The starting design was a 125-residue nanobody modelled against a bacterial N-acetyltransferase domain-containing protein. It sat across strands and a helix of the target, with CDR3 lying mainly on the strands and CDR2 facing the helix.

Target sequence: MQIRKEELPDYDTVYHVVQQAFEQEEHADGNEADLVTALRKGSAFIPELSLVAEIEGEIVGHILFTKGQIADKTVLALAPLAVLPTYQGQGIGAALVNEGSSNRSSIRVIDCC

Starting nanobody: QVQLVESGGGSVQAGGSLRLSCAASGKIAGILMLGWFRQAPGKEREGVAALERFGGTAYYADSVKGRFTVSLDNAKNTVYLQMNSLKPEDTALYYCAASGYLHDDVDLEEAYSYWGQGTQVTVSA

Here is the predicted structure of the unmutated complex.
Amino acid sequence: MQIRKEELPDYDTVYHVVQQAFEQEEHADGNEADLVTALRKGSAFIPELSLVAEIEGEIVGHILFTKGQIADKTVLALAPLAVLPTYQGQGIGAALVNEGSSNRSSIRVIDCC
Amino acid sequence: QVQLVESGGGSVQAGGSLRLSCAASGKIAGILMLGWFRQAPGKEREGVAALERFGGTAYYADSVKGRFTVSLDNAKNTVYLQMNSLKPEDTALYYCAASGYLHDDVDLEEAYSYWGQGTQVTVSA
């Protein structure tokens, strides 16, 4: 399994992955893939925090963290975390969260001095 | 909806140890941070410790560094606060809190949407 930054050619595949991942969720509205599309265009989008998980060249999961602010502190919010149903229960979701959390120190979200 | 239930509070003499527990239940999938706060009588509530739910990075108030350790049992969805070398000034009502935001400020109370009812810790001289 490889986790890497999402790139423009991945967008259609990621849309499908997010749509499939949320198809069976109890409280899903069916618009989670459209939310990801909208968030990429917004001011809270951080390209380095949009990550895909690959297994043998296939994208099987996606995570997006977006930038927010609370009491003048920059924070990260979890946007949709998606893993294809046939790949769920294998720790892919946790690996995506861990990689995104680790990457935040290498970007300017919490950059001071 | 997330519910947090603290336990493990009590009375202890200075130099003693206590371990607080906080069991989390409900829709915990979106929780990224778990925190401990405390409020002594007549004082504002202050951050004690914060733990990233994934990856395990912990943050501590300066007043408790080296004495307190926050940890998480993912299988039980339970966060712990191990308190060693307790001092009378550690006497307070201790709260567990949960946040859907990732941050590194132990005092960022405003990031926490879910709170327990608190458990009392009393440290006598």

Residues are numbered sequentially along each chain, not by an antibody scheme. In CDR3, Tyr101 rested on the target's Ile70, Val75 and Ala77, while Leu102 lay against Leu76, Ser101 and Arg104 and shared a backbone hydrogen bond with Leu76. The binder's Asp105 formed a salt bridge with Lys73, and its Leu108 met Ile70 and Lys73. In CDR2, Glu52 and Tyr59 engaged the target's Arg104, and Phe54 covered Val97. From CDR1, Leu32 reached the target's Leu78. All structures, gains and losses described here were estimated by computation, not measured.

The first variant combined Phe54 to Leu, His103 to Asp and Glu110 to Ile, and was predicted to bind far more weakly. It could not be placed reliably on the target. The binder's Phe54 had covered Val97, whereas its His103 and Glu110 had only grazed the surface. Losing the aromatic ring may have mattered, but the three effects could not be separated.

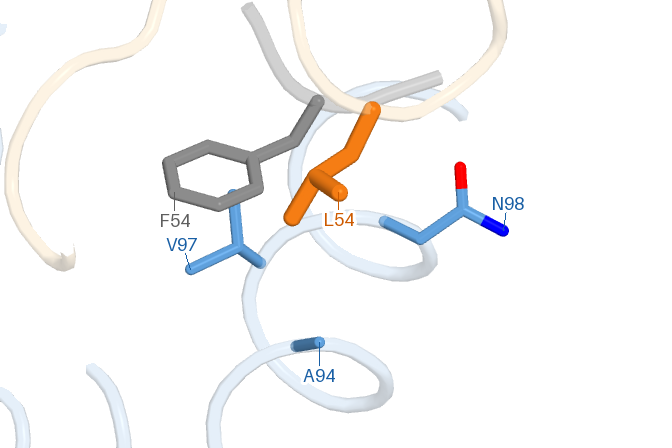
Phe54 to Leu near the target's Ala94, Val97 and Asn98, with the old side chain gray, the new one orange and target residues blue. Throughout, dashed lines are the polar contacts of just the one model drawn; the text follows the consensus of the predictions, so the two can differ.

With Tyr101 to Gln and Leu102 to Phe, predicted binding was greatly reduced, and no dependable binding arrangement emerged. Both original residues had lain on the target's strands. Glutamine presumably offered less to the nonpolar Ile70, Val75 and Ala77, and phenylalanine may have been too bulky beside Leu76.

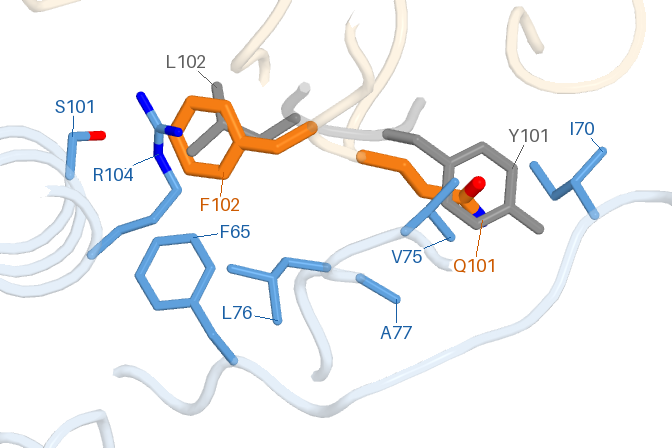
Tyr101 to Gln and Leu102 to Phe among the target's Ile70, Val75, Leu76, Ala77 and Arg104.

Leu32 to Phe, in CDR1, was expected to give a weaker binder. The ring kept the leucine's contact with the target's Leu78 and also reached Val97. The contacts therefore did not explain the decline, and touching more of the target was no guarantee of a better design.

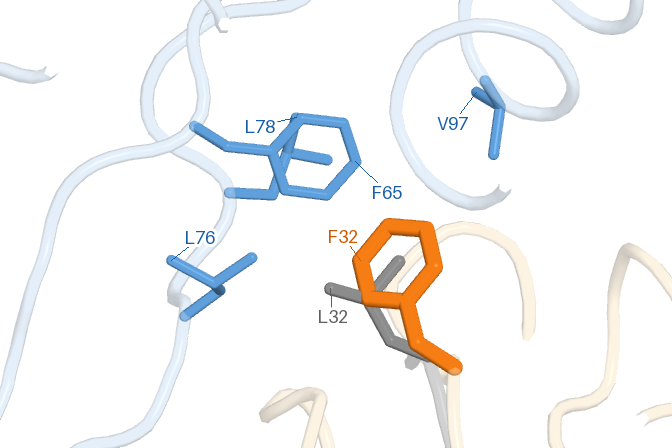
Leu32 to Phe beside the target's Phe65, Leu78 and Val97.

A variant carrying Tyr59 to Asn, Leu108 to Phe and Ala111 to Val was computed to be favorable. Phe108 retained the target's Ile70 and Lys73 and extended to Val75, which Val111 also brushed, plausibly covering this nonpolar patch more fully. Asn59 gave up the hydrogen bond to the target's Arg104, but the binder's Asp104 gained a salt bridge to that arginine. The binder's Glu52 added a hydrogen bond to Ser101 and its Glu110 settled against Ala71, while Leu32 drew back from Leu78. No single substitution could be credited, and all three were carried forward in the new best design so far.

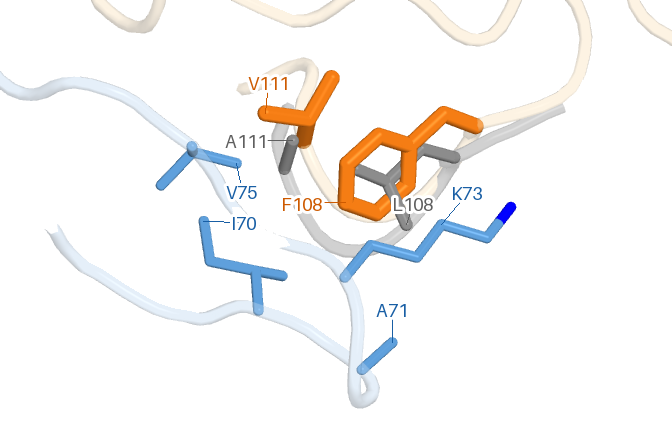
Leu108 to Phe and Ala111 to Val near the target's Ile70, Ala71, Lys73 and Val75.

Glu52 to Trp together with Tyr101 to Val was far inferior by the score, leaving the nanobody's position uncertain. Tryptophan could not reproduce the glutamate's salt bridge to the target's Arg104, and valine was probably too short to span Ile70, Val75 and Ala77. Either loss could have been responsible.

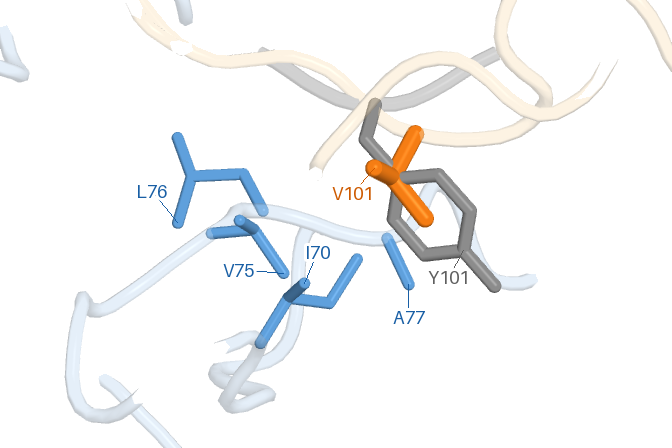
Tyr101 to Val by the target's Ile70, Val75, Leu76 and Ala77.

Glu52 to Asp with Glu109 to Arg improved predicted binding. Like the glutamate, Asp52 hydrogen-bonded to the target's Ser101 and paired with Arg104, and the binder's Phe54 gained a backbone hydrogen bond to Asn98. The shorter acid may have drawn CDR2 closer to the helix. Binder position 109 made no persistent contact before or after, although its charge reversal could have contributed indirectly. Both substitutions joined the best design so far.

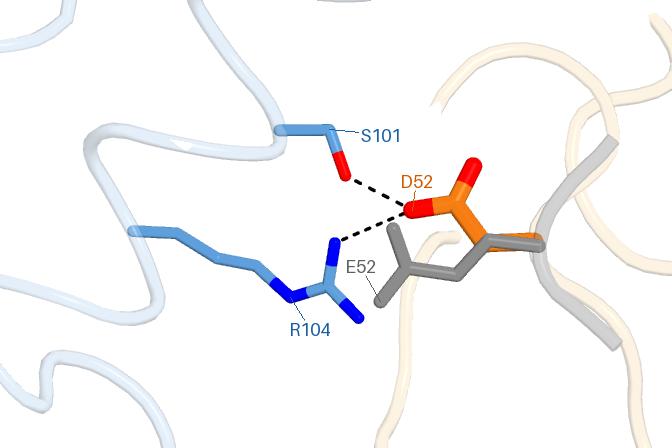
Glu52 to Asp facing the target's Ser101 and Arg104.

The combination of Tyr101 to Val, His103 to Gln and Asp104 to Phe was expected to be a much weaker binder, and its placement was unresolved. His103 had made only glancing contacts. The likelier costs were the tyrosine's coverage of the target's strands and the aspartate's salt bridge to the target's Arg104.

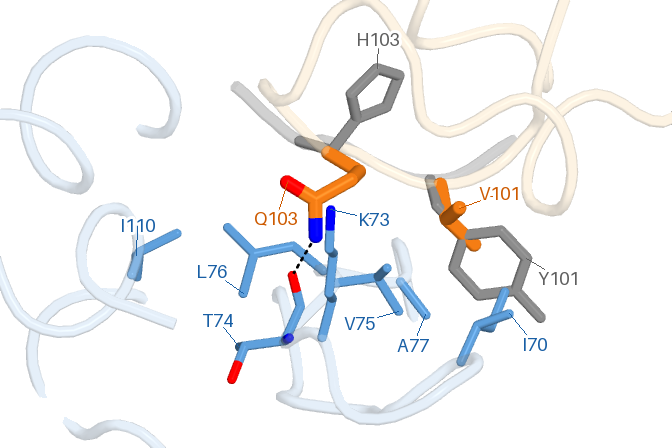
Tyr101 to Val and His103 to Gln near the target's Ile70, Val75, Ala77 and Ile110.

On its own, Asp104 to Lys sharply reduced predicted binding. The lysine found a hydrogen bond to the target's Ser105, but the salt bridge to Arg104 was gone. The disruption extended to CDR2, where Asp52 lost its bonds to the target's Ser101 and Arg104, and Phe54 lost its bond to Asn98. A positive charge beside the arginine probably repelled it and unsettled the neighboring polar contacts.

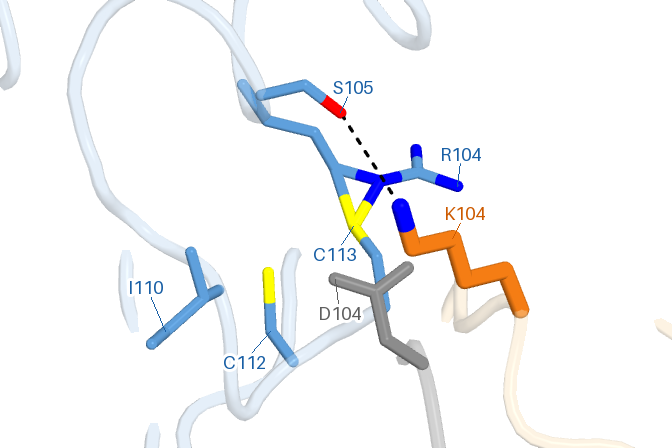
Asp104 to Lys near the target's Arg104, Ser105, Ile110 and Cys112.

Leu102 to Gly was computed to be strongly unfavorable, with no trustworthy model of the complex. The leucine had been nestled among the target's Phe65, Leu76, Ser101 and Arg104, between strands and helix. Glycine could in principle still make the backbone hydrogen bond to Leu76, but it would leave that space empty and make the loop more flexible.

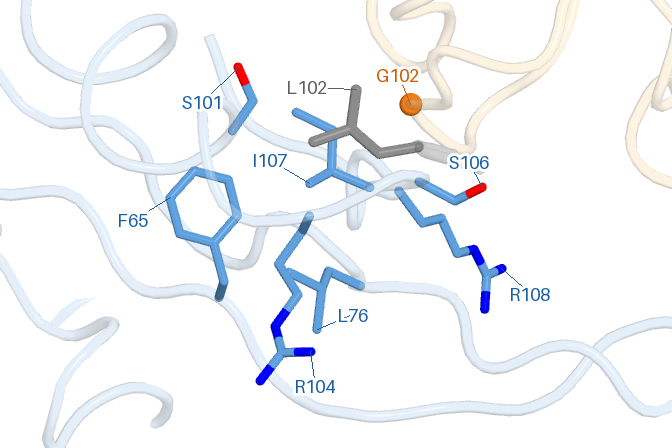
Leu102 to Gly among the target's Phe65, Leu76, Ser101 and Arg104.

Leu32 to Trp and Gly55 to Leu produced a variant predicted to bind much more weakly. Both positions had been only lightly engaged, and now Trp32 pressed on the target's Leu78 and Leu55 on Val97 and Asn98. The binder's Val111 also closed on Ile70. However, the hydrogen bonds from Asp52 to the target's Ser101 and from Phe54 to Asn98 disappeared, as did Leu102's contact with that serine. The added bulk may have levered the nanobody away from the helix.

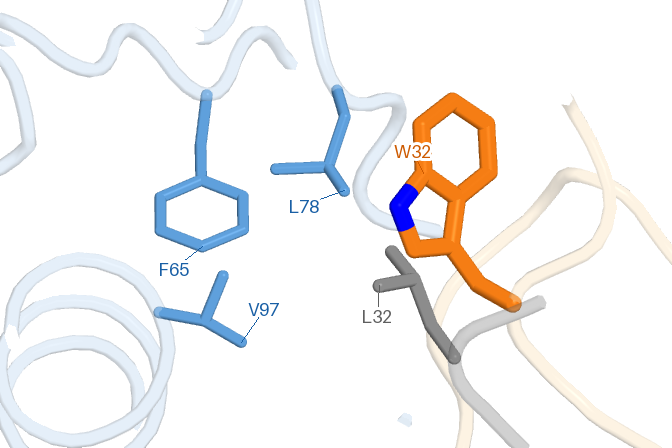
Leu32 to Trp beside the target's Phe65, Leu78 and Val97.

For Phe54 to Ser, Asp105 to Met and Asp107 to Trp, predicted binding fell steeply and no clear docking was found. These substitutions removed the ring over the target's Val97, eliminated the salt bridge to Lys73 and put a large side chain where Asp107 had just skimmed that lysine. Their separate costs were unknown.

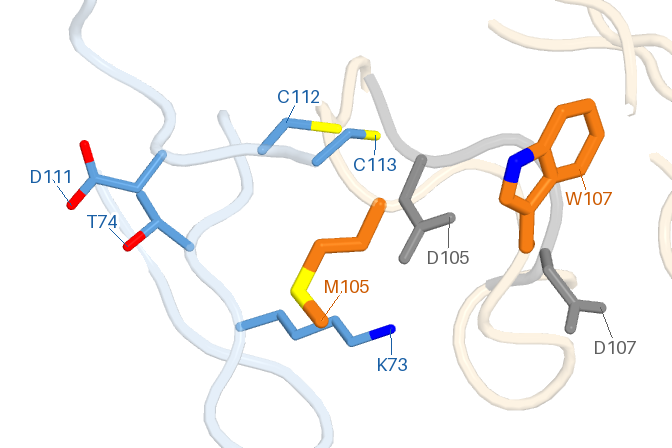
Asp105 to Met and Asp107 to Trp, laid onto the earlier design's pose, near the target's Lys73, Thr74 and Cys112.

His103 to Trp paired with Val111 to Ile was much inferior by the score and could not be positioned with confidence. The histidine had lightly touched the target's Val75, Arg104 and Ile110, and the valine Ile70 and Val75. Such faint contacts did little to explain the result, though there may have been no room for larger side chains.

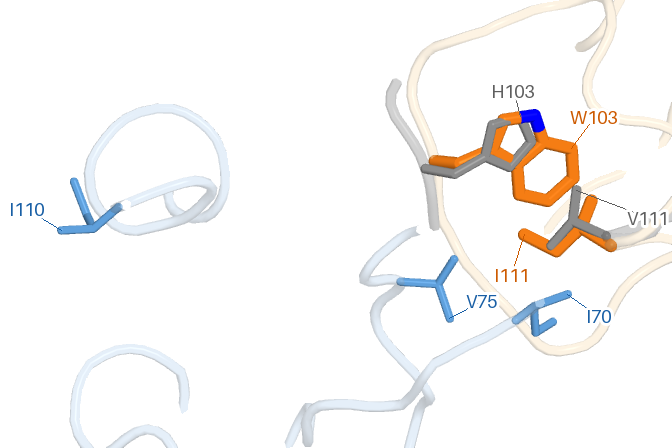
His103 to Trp and Val111 to Ile near the target's Ile70, Val75 and Ile110.

Gly55 to Tyr with His103 to Asp was also computed to be highly unfavorable, and the complex was poorly defined. The glycine had sat just off the target's Asn98 and Ser101, so a tyrosine there may have crowded the helix. The new acid at binder position 103 could have contributed as well.

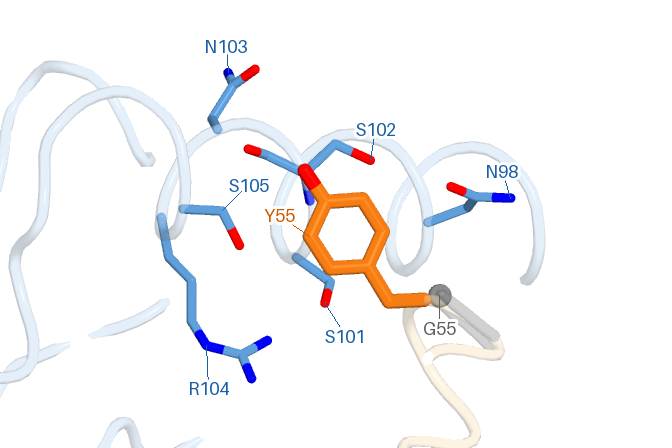
Gly55 to Tyr, laid onto the earlier design's pose, by the target's Asn98, Ser101 and Arg104.

Leu102 to Ile and Asp105 to Ser gave a variant predicted to bind more weakly. Isoleucine preserved the backbone hydrogen bond and the contacts with the target's Phe65, Leu76 and Arg104, but no longer met Ser101. The binder's new Ser105 only brushed Lys73, and Phe54 lost its hydrogen bond to Asn98. Isoleucine's different branching may have loosened the fit, or serine may have offered too little in place of the salt bridge.

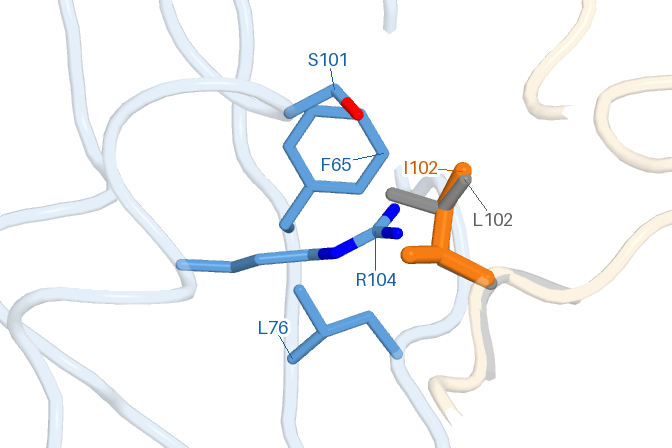
Leu102 to Ile among the target's Phe65, Leu76, Ser101 and Arg104.

With Asp52 to His, Phe54 to Thr and Asp105 to Tyr, predicted binding was reduced. His52 made a hydrogen bond to the target's Arg104 in place of the salt bridge and lost the bond to Ser101. Thr54 touched Val97 and Asn98 and hydrogen-bonded to the latter. Tyr105 lay against the target's Lys73 and Ile110, and the binder's Asp107 gained a backbone hydrogen bond to Lys73. Meanwhile Leu102 slipped away from the target's Phe65 and Arg104, so the new contacts apparently did not offset the losses.

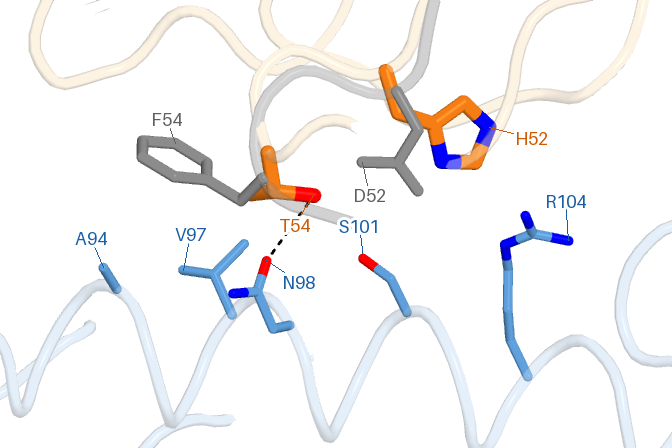
Asp52 to His and Phe54 to Thr facing the target's Val97, Asn98, Ser101 and Arg104.

Asp105 to Tyr alone was expected to make a stronger binder. In exchange for the salt bridge, the ring lay against the target's Lys73, Ile110 and Cys112, and the tyrosine hydrogen-bonded to the backbone of Asp111. New backbone hydrogen bonds also linked the binder's His103 to the target's Arg104 and its Asp107 to Lys73. Tyrosine's broad ring and polar tip seemed to suit this mixed surface, which suggested that the CDR2 substitutions had caused the preceding variant's decline. With Tyr105, this became the best design so far.

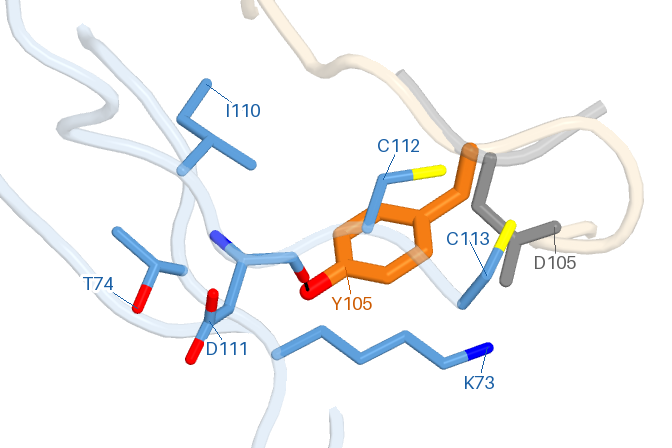
Asp105 to Tyr beside the target's Lys73, Ile110, Asp111 and Cys112.

Leu102 to Arg with Phe108 to Met was predicted to bind far more weakly, and no credible placement remained. Arginine brought a charge to the site bordered by the target's Phe65, Leu76 and positively charged Arg104. Methionine removed the ring lying over Ile70, Lys73 and Val75. The arginine seemed the harsher change, though it was not tried alone.

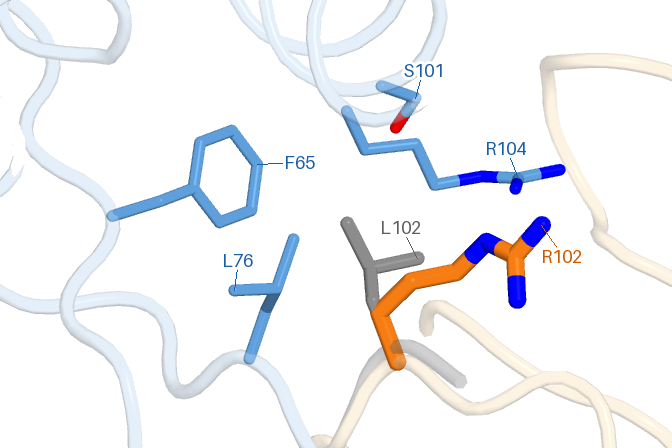
Leu102 to Arg among the target's Phe65, Leu76, Ser101 and Arg104.

The best design overall carried Glu52 to Asp, Tyr59 to Asn, Asp105 to Tyr, Leu108 to Phe, Glu109 to Arg and Ala111 to Val. It was predicted to bind far more tightly than the starting nanobody, although confidence in its modelled interface was only moderate.

Final nanobody: QVQLVESGGGSVQAGGSLRLSCAASGKIAGILMLGWFRQAPGKEREGVAALDRFGGTANYADSVKGRFTVSLDNAKNTVYLQMNSLKPEDTALYYCAASGYLHDYVDFREVYSYWGQGTQVTVSA

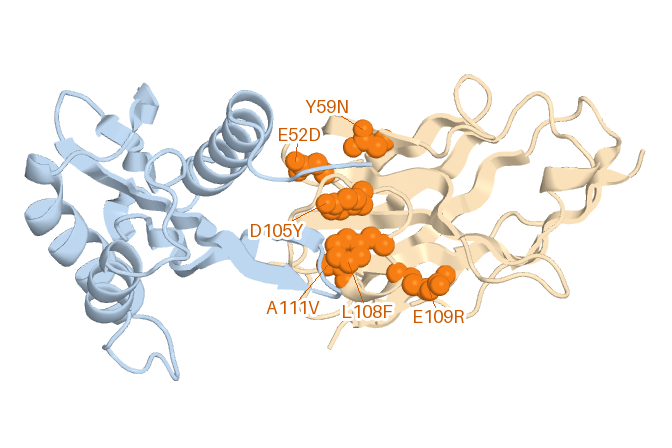
The final complex, with the target pale blue, the binder pale orange and the side chains that differ from the start as orange spheres.

For this target, the predictions favored a CDR3 that laid hydrophobic side chains on the strands. The binder's Leu102 filled the space by Phe65 and Leu76 and bonded to the strand backbone, while its Tyr101 and Phe108 covered the patch around Ile70 and Val75. A tyrosine at binder position 105, reaching from Lys73 to the target's loop at Ile110 to Cys112, was preferred to the original salt bridge. Along the helix, the predictions favored acids at binder positions 52 and 104 to pair with the target's Arg104, and Phe54 over Val97.

The clearest things to avoid were a positive charge at binder position 104, removal of the side chain at 102 and an aromatic residue at 32. Variants that replaced Phe54, Tyr101 or His103, or enlarged Gly55, also fared worse in the predictions, though always in combination with other substitutions. Added bulk was favored where it extended CDR3's coverage and left the polar contacts around the target's Arg104 intact.